Q: The target is an FCD domain-containing protein from Nocardia, with this sequence: MTWTELHQRTDIVHTVLARAQVDPNDPGLFAGLPDLDRLFGGVDGLLRALANRWDNHLRVKVEQAEFDGKTLVEAYLELAAEQPALRALLDAHTAIGQTTRDRALAR

The starting nanobody, numbered sequentially along its chain, is: QVQLVESGGGLVQPGGRLRLSCAASGFASGDIVMQWYRQSPGTERELVAAIDIDAGDTDYGDSVKGRFTISRDNAKTTVYLEMNSLKPEDTATYYCSAYYPKKDYWGRGTQVTVSS

Computed backbone of the complex, before any changes:
Amino acid sequence: MTWTELHQRTDIVHTVLARAQVDPNDPGLFAGLPDLDRLFGGVDGLLRALANRWDNHLRVKVEQAEFDGKTLVEAYLELAAEQPALRALLDAHTAIGQTTRDRALAR
Amino acid sequence: QVQLVESGGGLVQPGGRLRLSCAASGFASGDIVMQWYRQSPGTERELVAAIDIDAGDTDYGDSVKGRFTISRDNAKTTVYLEMNSLKPEDTATYYCSAYYPKKDYWGRGTQVTVSS
Repeated sequence: MTWTELHQRTDIVHTVLARAQVDPNDPGLFAGLPDLDRLFGGVDGLLRALANRWDNHLRVKVEQAEFDGKTLVEAYLELAAEQPALRALLDAHTAIGQTTRDRALAR
Repeated sequence: QVQLVESGGGLVQPGGRLRLSCAASGFASGDIVMQWYRQSPGTERELVAAIDIDAGDTDYGDSVKGRFTISRDNAKTTVYLEMNSLKPEDTATYYCSAYYPKKDYWGRGTQVTVSS
């Protein structure tokens, strides 16, 4: 992946997260994203990338929580408070996001 | 406050190695492209390496491919540049940079000198 593509992907992610911060159900949430198909493989690819971002951050949070004597629920809630737009977007648009939340909160 | 603090620069002989570090703080959560640039007196800044901090995808300048490696720690707050097979032409001030939604942030730089 080139430096330019790294920047273009980052710009798309921040645009979508900024929109989701206002309204995660905005009908224009994924509209007008330059080169989305090439950079992510479309909206489905973007959603997978965002879900992977959440899972990677949660894994780090869980590892730290185990060290600190915190629960999985506490780790999840801390991450959700740090990245509320990402959590809201995933809750609204992916089954994986809802499953992860359901597991964390079931405890 | 956004801060980028480089370390690990120094004087090394040709063929030697160095590891630069860039500690990043003050960024809100989000996708960040971390970068190393270098500049010698009288020249323009040159891209050395870049990494998407979350996805791990990388890019390198042609003059350093195969010799330099960019990486990040598990917490994704520190970025490293492992420099091997150093040449006198690698002598420069090395700057850590972060791209975080349409704005570039810069460190103060760390000096690398490759000389006999």

A: All structures and binding effects here are model predictions, and experiments might show something different.

Q: The first variant makes Asp59→Thr in the binder's CDR2 and Tyr99→Arg in CDR3. Asp59 touches target Thr2 and hydrogen-bonds to the backbone of target Trp3. Tyr99 lies against target His7, Thr10 and Asp11, hydrogen-bonding to the last. What happens?

A: The pair is predicted to be very harmful. No reliable binding pose emerges, perhaps because two hydrogen-bonding anchors go at once.

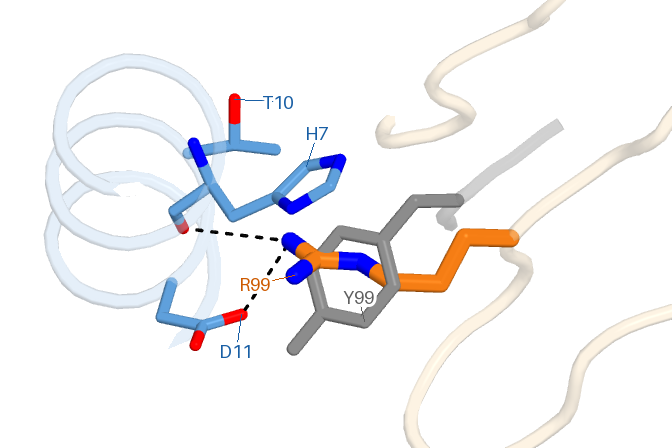
Tyr99→Arg beside target His7, Thr10 and Asp11, with the old side chain gray, the new one orange and target residues blue. The close-ups each come from a single predicted structure, whose polar contacts are dashed; the description keeps to bonds found in a majority of the models.

Q: What about Ile32→Leu in CDR1 with Pro101→Arg in CDR3? Ile32 has no consistent contact, and Pro101 rests on target His14.

A: This is a better predicted binder and becomes the current lead. Leu32 grazes target Thr10, Arg101 stays against His14, and binder Asp54 settles against target His57. However, binder Asp31 loses its salt bridge to target Arg53, and binder Val33 leaves His7. These contacts don't clearly explain the gain.

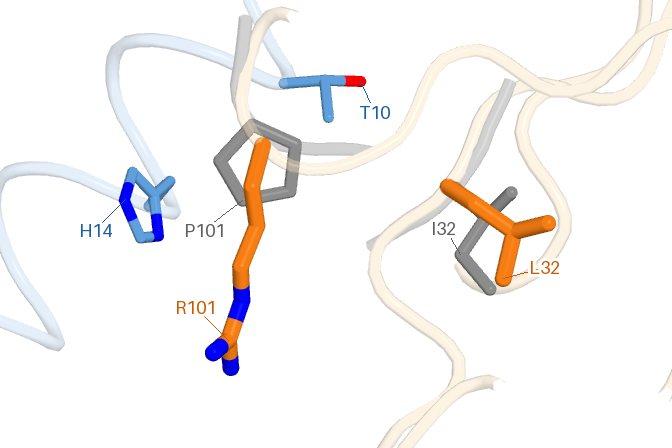
Pro101→Arg and Ile32→Leu with target Thr10 and His14.

Q: On that lead, what do Ala50→Gly and Asp59→Pro do in CDR2? Ala50 brushes target Trp3 and Leu6, while Asp59 covers target Met1, Thr2 and Trp3 and holds its hydrogen bond.

A: They are predicted to be harmful. Gly50 only skims Trp3, and Pro59 meets Trp3 and Leu6 but cannot accept a side-chain hydrogen bond. The pose shifts, and binder Gln35 and Tyr37 lose their bonds to Trp3, suggesting a looser grip there.

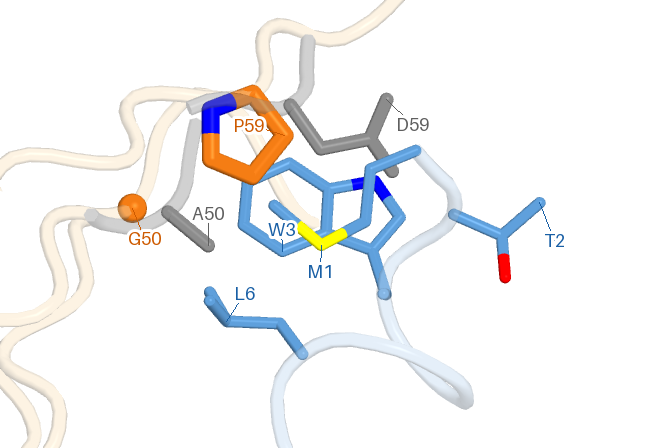
Asp59→Pro and Ala50→Gly with target Met1, Thr2, Trp3 and Leu6.

Q: And Ile51→Val in CDR2 with Tyr99→Gly? Ile51 lightly touches target Leu6, and Tyr99 lies along target His7 and Asp11, bonding to Asp11.

A: The variant is a much poorer predicted binder, with no dependable pose. Glycine offers neither ring nor hydroxyl, which probably matters more than the shortening at 51.

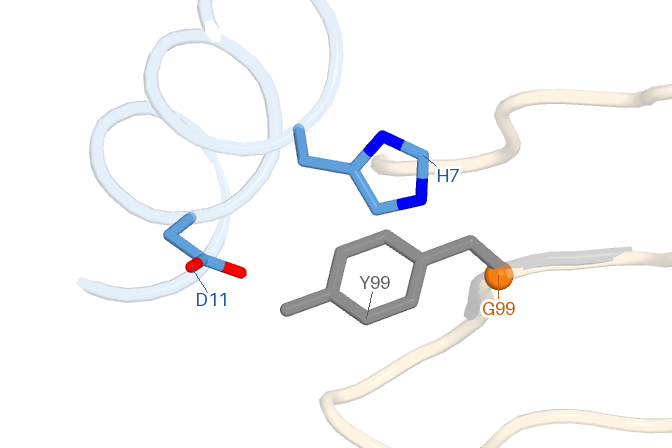
Tyr99→Gly, overlaid on the lead's pose, with target His7 and Asp11.

Q: Suppose Ile51→Val comes with Tyr99→Glu, again replacing the ring beside target His7 and Asp11?

A: That is also predicted to be very harmful, leaving the pose uncertain. Glutamate could repel Asp11, although a cost from Val51 cannot be excluded.

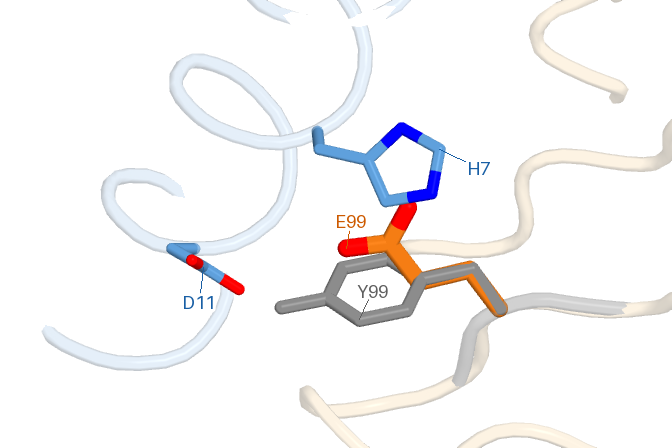
Tyr99→Glu, overlaid on the lead's pose, with target His7 and Asp11.

Q: How about Leu32→Asp and Asp59→Thr? Leu32 grazes target Thr10, and Asp59 holds the start of the target chain.

A: Predicted binding is far poorer, and no convincing complex forms. Threonine may be too short to reach the target's Trp3 backbone, or the new charge may unsettle CDR1.

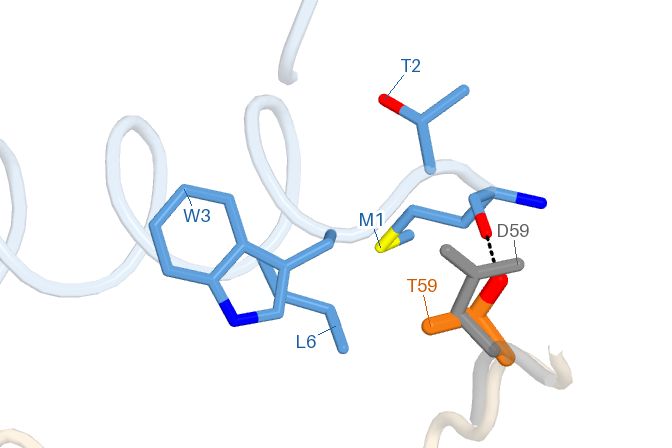
Asp59→Thr with target Met1, Thr2, Trp3 and Leu6.

Q: Take Asp54→Thr in CDR2 and Asp104→Tyr in CDR3. Asp54 salt-bridges to target Arg53, hydrogen-bonds to target His57 and bonds through its backbone to target Asn56. Asp104 just reaches target His7.

A: The pair is predicted to be helpful, and both changes enter the current lead. Thr54 gives up the side-chain bonds but keeps the Asn56 bond and still lies against Arg53 and His57. Tyr104 stacks up against His7 and hydrogen-bonds to it. Binder Asp31 regains its Arg53 bridge and Val33 returns to His7, though Gln35 eases off target Trp3. Fuller coverage of His7 plausibly contributes.

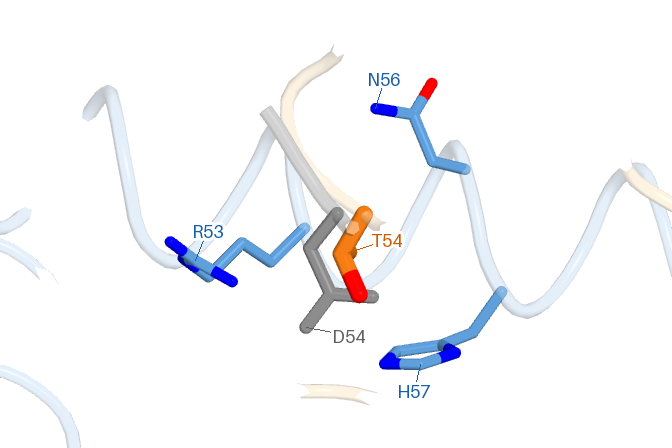
Asp54→Thr with target Arg53, Asn56 and His57.

Q: What follows from Asp31→Asn in CDR1 with Thr54→Glu? Asp31 bonds to target Arg53 and His57, and Thr54 touches both while bonding to target Asn56.

A: The result is a poorer predicted binder. Asn31 turns toward target Val13 and the Thr10 backbone, and Glu54 bonds to His57 but not Asn56. Losing the salt bridge and the backbone bond may outweigh these new contacts.

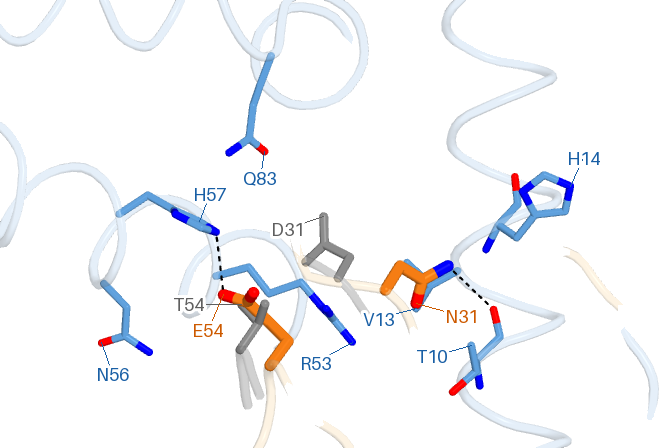
Asp31→Asn and Thr54→Glu with target Thr10, Val13, Arg53, Asn56 and His57.

Q: And Thr54→Tyr with Asp59→Gln, where the old residues bond to target Asn56 and Trp3, respectively?

A: These changes are predicted to be very harmful. Tyr54 touches target Arg53 and His57 without the Asn56 bond, and Gln59 bonds to the target's Met1 backbone instead of Trp3. Binder Gly30 gains a backbone bond to Arg53, but Asp31 abandons its salt bridge for target His14. The larger side chains may push the loops out of register.

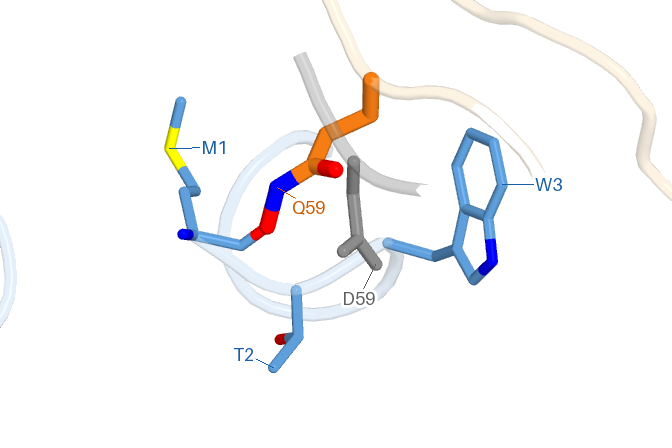
Asp59→Gln with target Met1, Thr2 and Trp3.

Q: Within CDR3, what about Tyr99→Ser and Arg101→Asn? Tyr99 spans target His7 and Asp11, while Arg101 touches and hydrogen-bonds to target His14.

A: This variant is a far poorer predicted binder and finds no trustworthy pose. Serine keeps a hydroxyl but probably lacks the reach, and asparagine also shortens the arm toward His14.

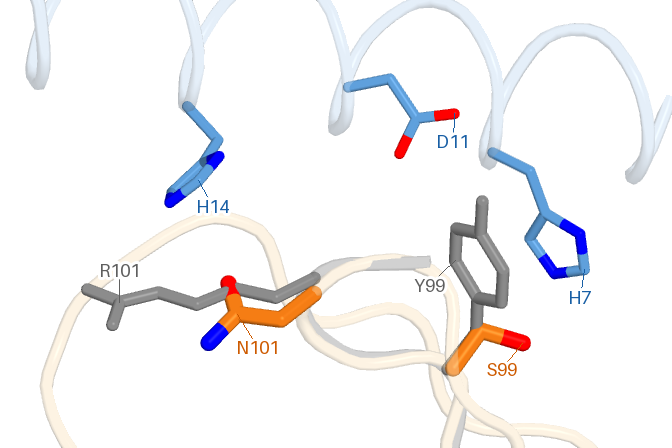
Tyr99→Ser and Arg101→Asn, overlaid on the lead's pose, with target His7, Asp11 and His14.

Q: How do Asp52→Glu and Thr54→Ser fare in CDR2? Asp52 salt-bridges to target Arg53, and Thr54 rests against target Arg53 and His57.

A: Together they are predicted to be harmful. Glu52 keeps the bridge, and Ser54 keeps the target Asn56 bond while trading its snug contact with His57 for a hydrogen bond. Threonine's methyl may matter, but the contacts give no clear cause.

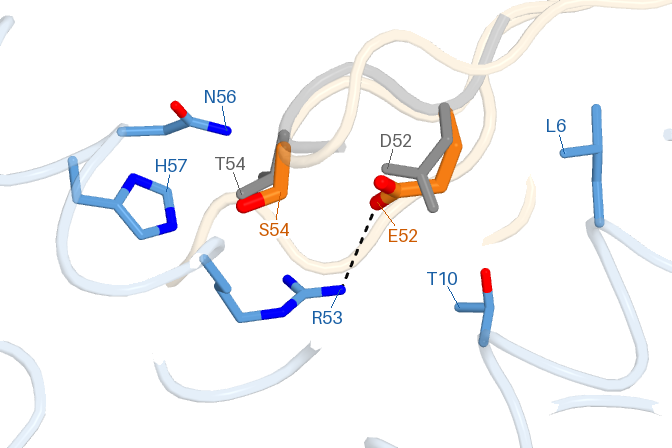
Thr54→Ser and Asp52→Glu with target Arg53, Asn56 and His57.

Q: What if Asp59→Thr accompanies Tyr99→Leu, replacing the partners of target Trp3 and Asp11?

A: A large loss of binding is predicted, with no credible pose. Leucine supplies bulk but cannot bond to Asp11, and threonine again may fall short of Trp3.

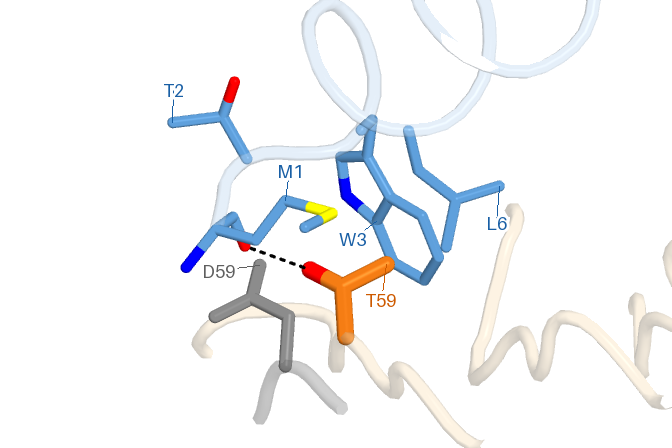
Asp59→Thr with target Met1, Thr2, Trp3 and Leu6.

Q: Consider Ala55→Leu and Asp57→Tyr in CDR2. Ala55 skims target Arg53 and Asn56, and the binder's Asp57 touches target Met1.

A: The pair is predicted to be very harmful, and the placement becomes unreliable. Two bulkier side chains may crowd this loop against the target.

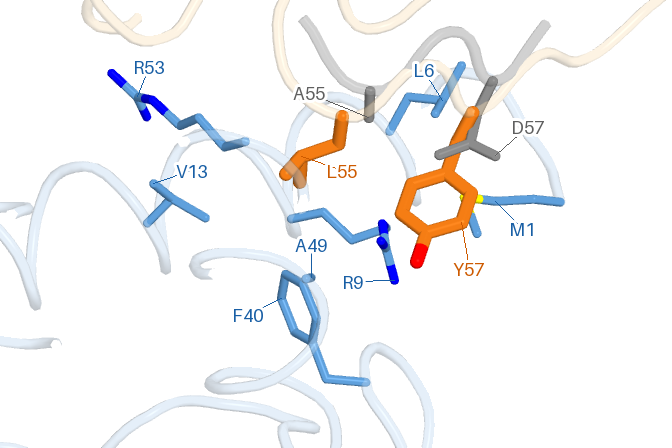
Asp57→Tyr and Ala55→Leu with target Met1, Leu6, Arg9 and Arg53.

Q: And Asp31→Ser with Lys102→Gly in CDR3? Asp31 bonds to target Arg53 and His57, and Lys102 lies against target Asp11.

A: That makes a much poorer predicted binder. Ser31 touches target Thr10 instead, and Gly102 loses contact, although binder Ser29 reaches target Gln83. Removing two charges that complement the target is a likely cause.

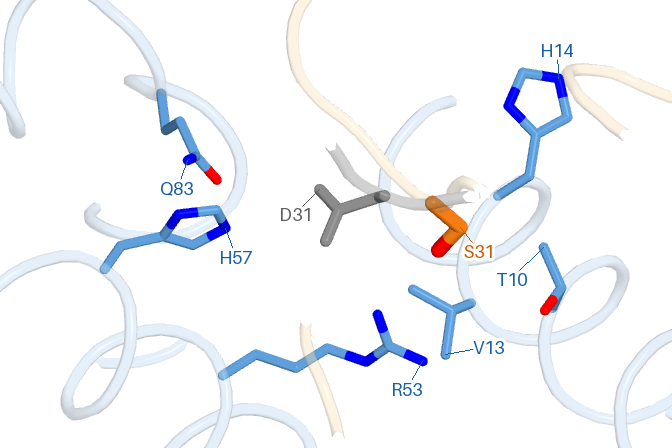
Asp31→Ser with target Thr10, His14, Arg53, His57 and Gln83.

Q: What about Gly30→Ser in CDR1 and Ile53→Leu in CDR2, where neither old residue consistently touches the target?

A: They are predicted to be helpful and join the current lead. Ser30 brushes target His57, Leu53 makes no lasting contact, and binder Val33 gains target Thr10. So little changes at the interface that the benefit may come from loop shape.

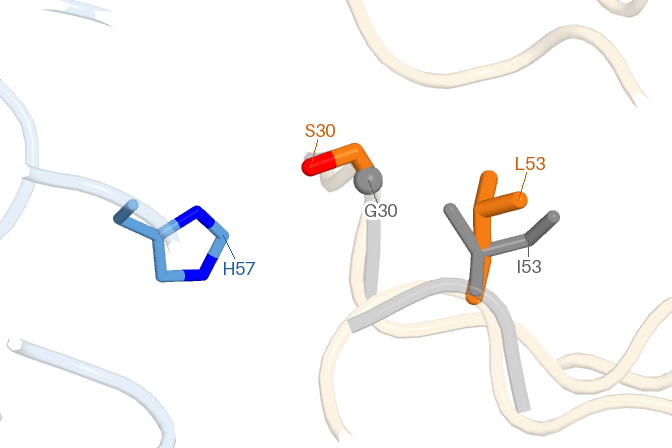
Gly30→Ser and Ile53→Leu with target His57.

Q: On this lead, what do Ser29→Asp in CDR1 and Thr54→Glu do? Ser29 grazes target His14, and Thr54 contacts target Arg53, Asn56 and His57.

A: The variant is a poorer predicted binder. Asp29 loses contact, while Glu54 bonds to Arg53 and His57 but again misses Asn56. Binder Asp52 loses its Arg53 bridge, and Asp31 its bonds to His14 and His57, so glutamate seems to displace existing partners.

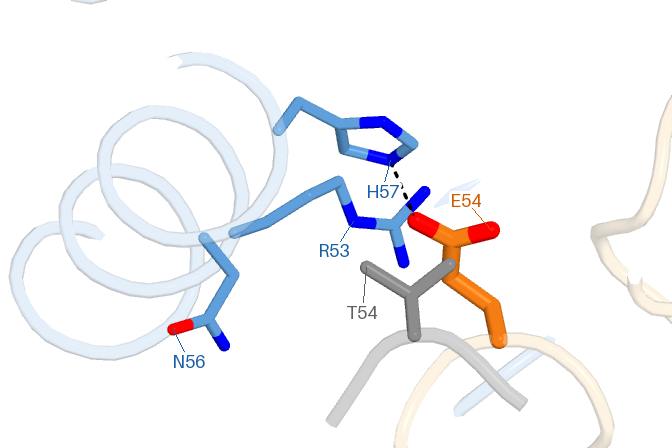
Thr54→Glu with target Arg53, Asn56 and His57.

Q: How about Tyr99→Leu with Tyr100→Gln? These CDR3 rings cover target His7 and Asp11, and target His14, respectively.

A: The changes are predicted to be very harmful, with no well-defined pose. Losing both rings probably strips away much of the surface that meets this helix.

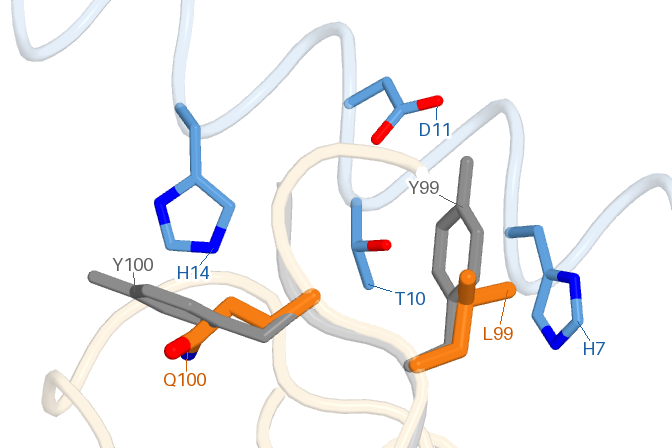
Tyr99→Leu and Tyr100→Gln, overlaid on the lead's pose, with target His7, Thr10, Asp11 and His14.

Q: And Asp31→Asn with Tyr104→Thr? Asp31 bonds to target His14, Arg53 and His57, and Tyr104 to target His7.

A: This is a far poorer predicted binder. Asn31 keeps only a hydrogen bond to Arg53, and Thr104 no longer reaches the target. Binder Gln35 and Tyr37 gain bonds to target Trp3, apparently too little to replace the charge and the ring.

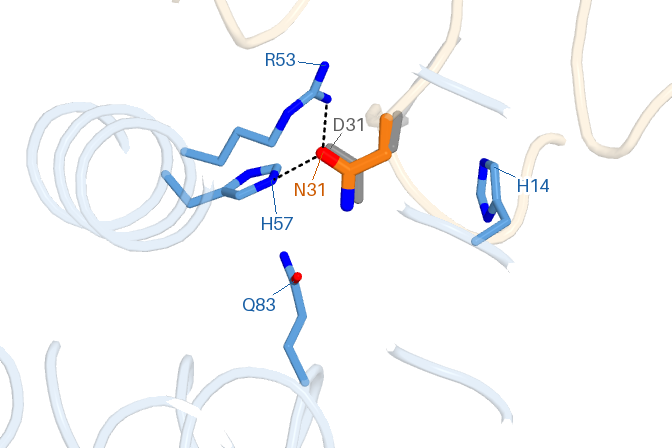
Asp31→Asn with target His14, Arg53, His57 and Gln83.

Q: Which design is best overall?

A: The lead carrying Gly30→Ser, Ile32→Leu, Ile53→Leu, Asp54→Thr, Pro101→Arg and Asp104→Tyr is a far better predicted binder than the start, though its interface is modelled with only moderate confidence. Its sequence is: QVQLVESGGGLVQPGGRLRLSCAASGFASSDLVMQWYRQSPGTERELVAAIDLTAGDTDYGDSVKGRFTISRDNAKTTVYLEMNSLKPEDTATYYCSAYYRKKYYWGRGTQVTVSS

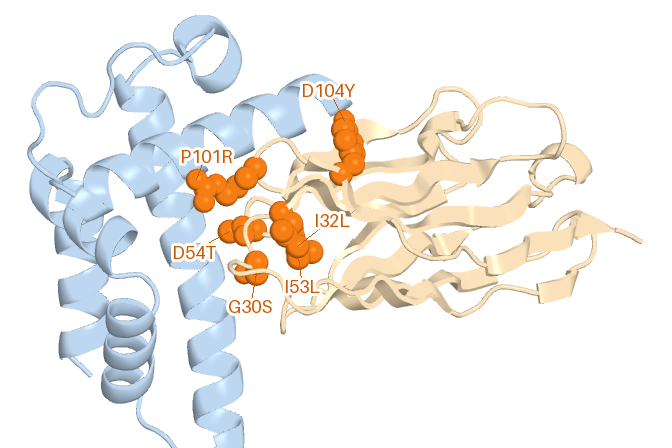
The whole final complex, with the target pale blue, the binder pale orange and changed side chains as orange spheres.

Q: What does this target want from a binder?

A: Since changes come in pairs, individual roles are inferred. Along the target's first helix, the predictions favor tyrosines at binder 99, 100 and 104, meeting His7, Asp11 and His14, with Arg101 and Lys102 alongside. Binder Val33 and Leu47 supply nonpolar contact around target Leu6 and Trp3, and binder Asp59 accepts a hydrogen bond from the Trp3 backbone. Near target Arg53, they favor aspartates at binder 31 and 52, with a compact threonine at 54, whose backbone bonds to target Asn56.

They disfavor replacing Tyr99 or Asp59, neutralizing Asp31, and putting long or bulky side chains at binder positions 54, 55 and 57.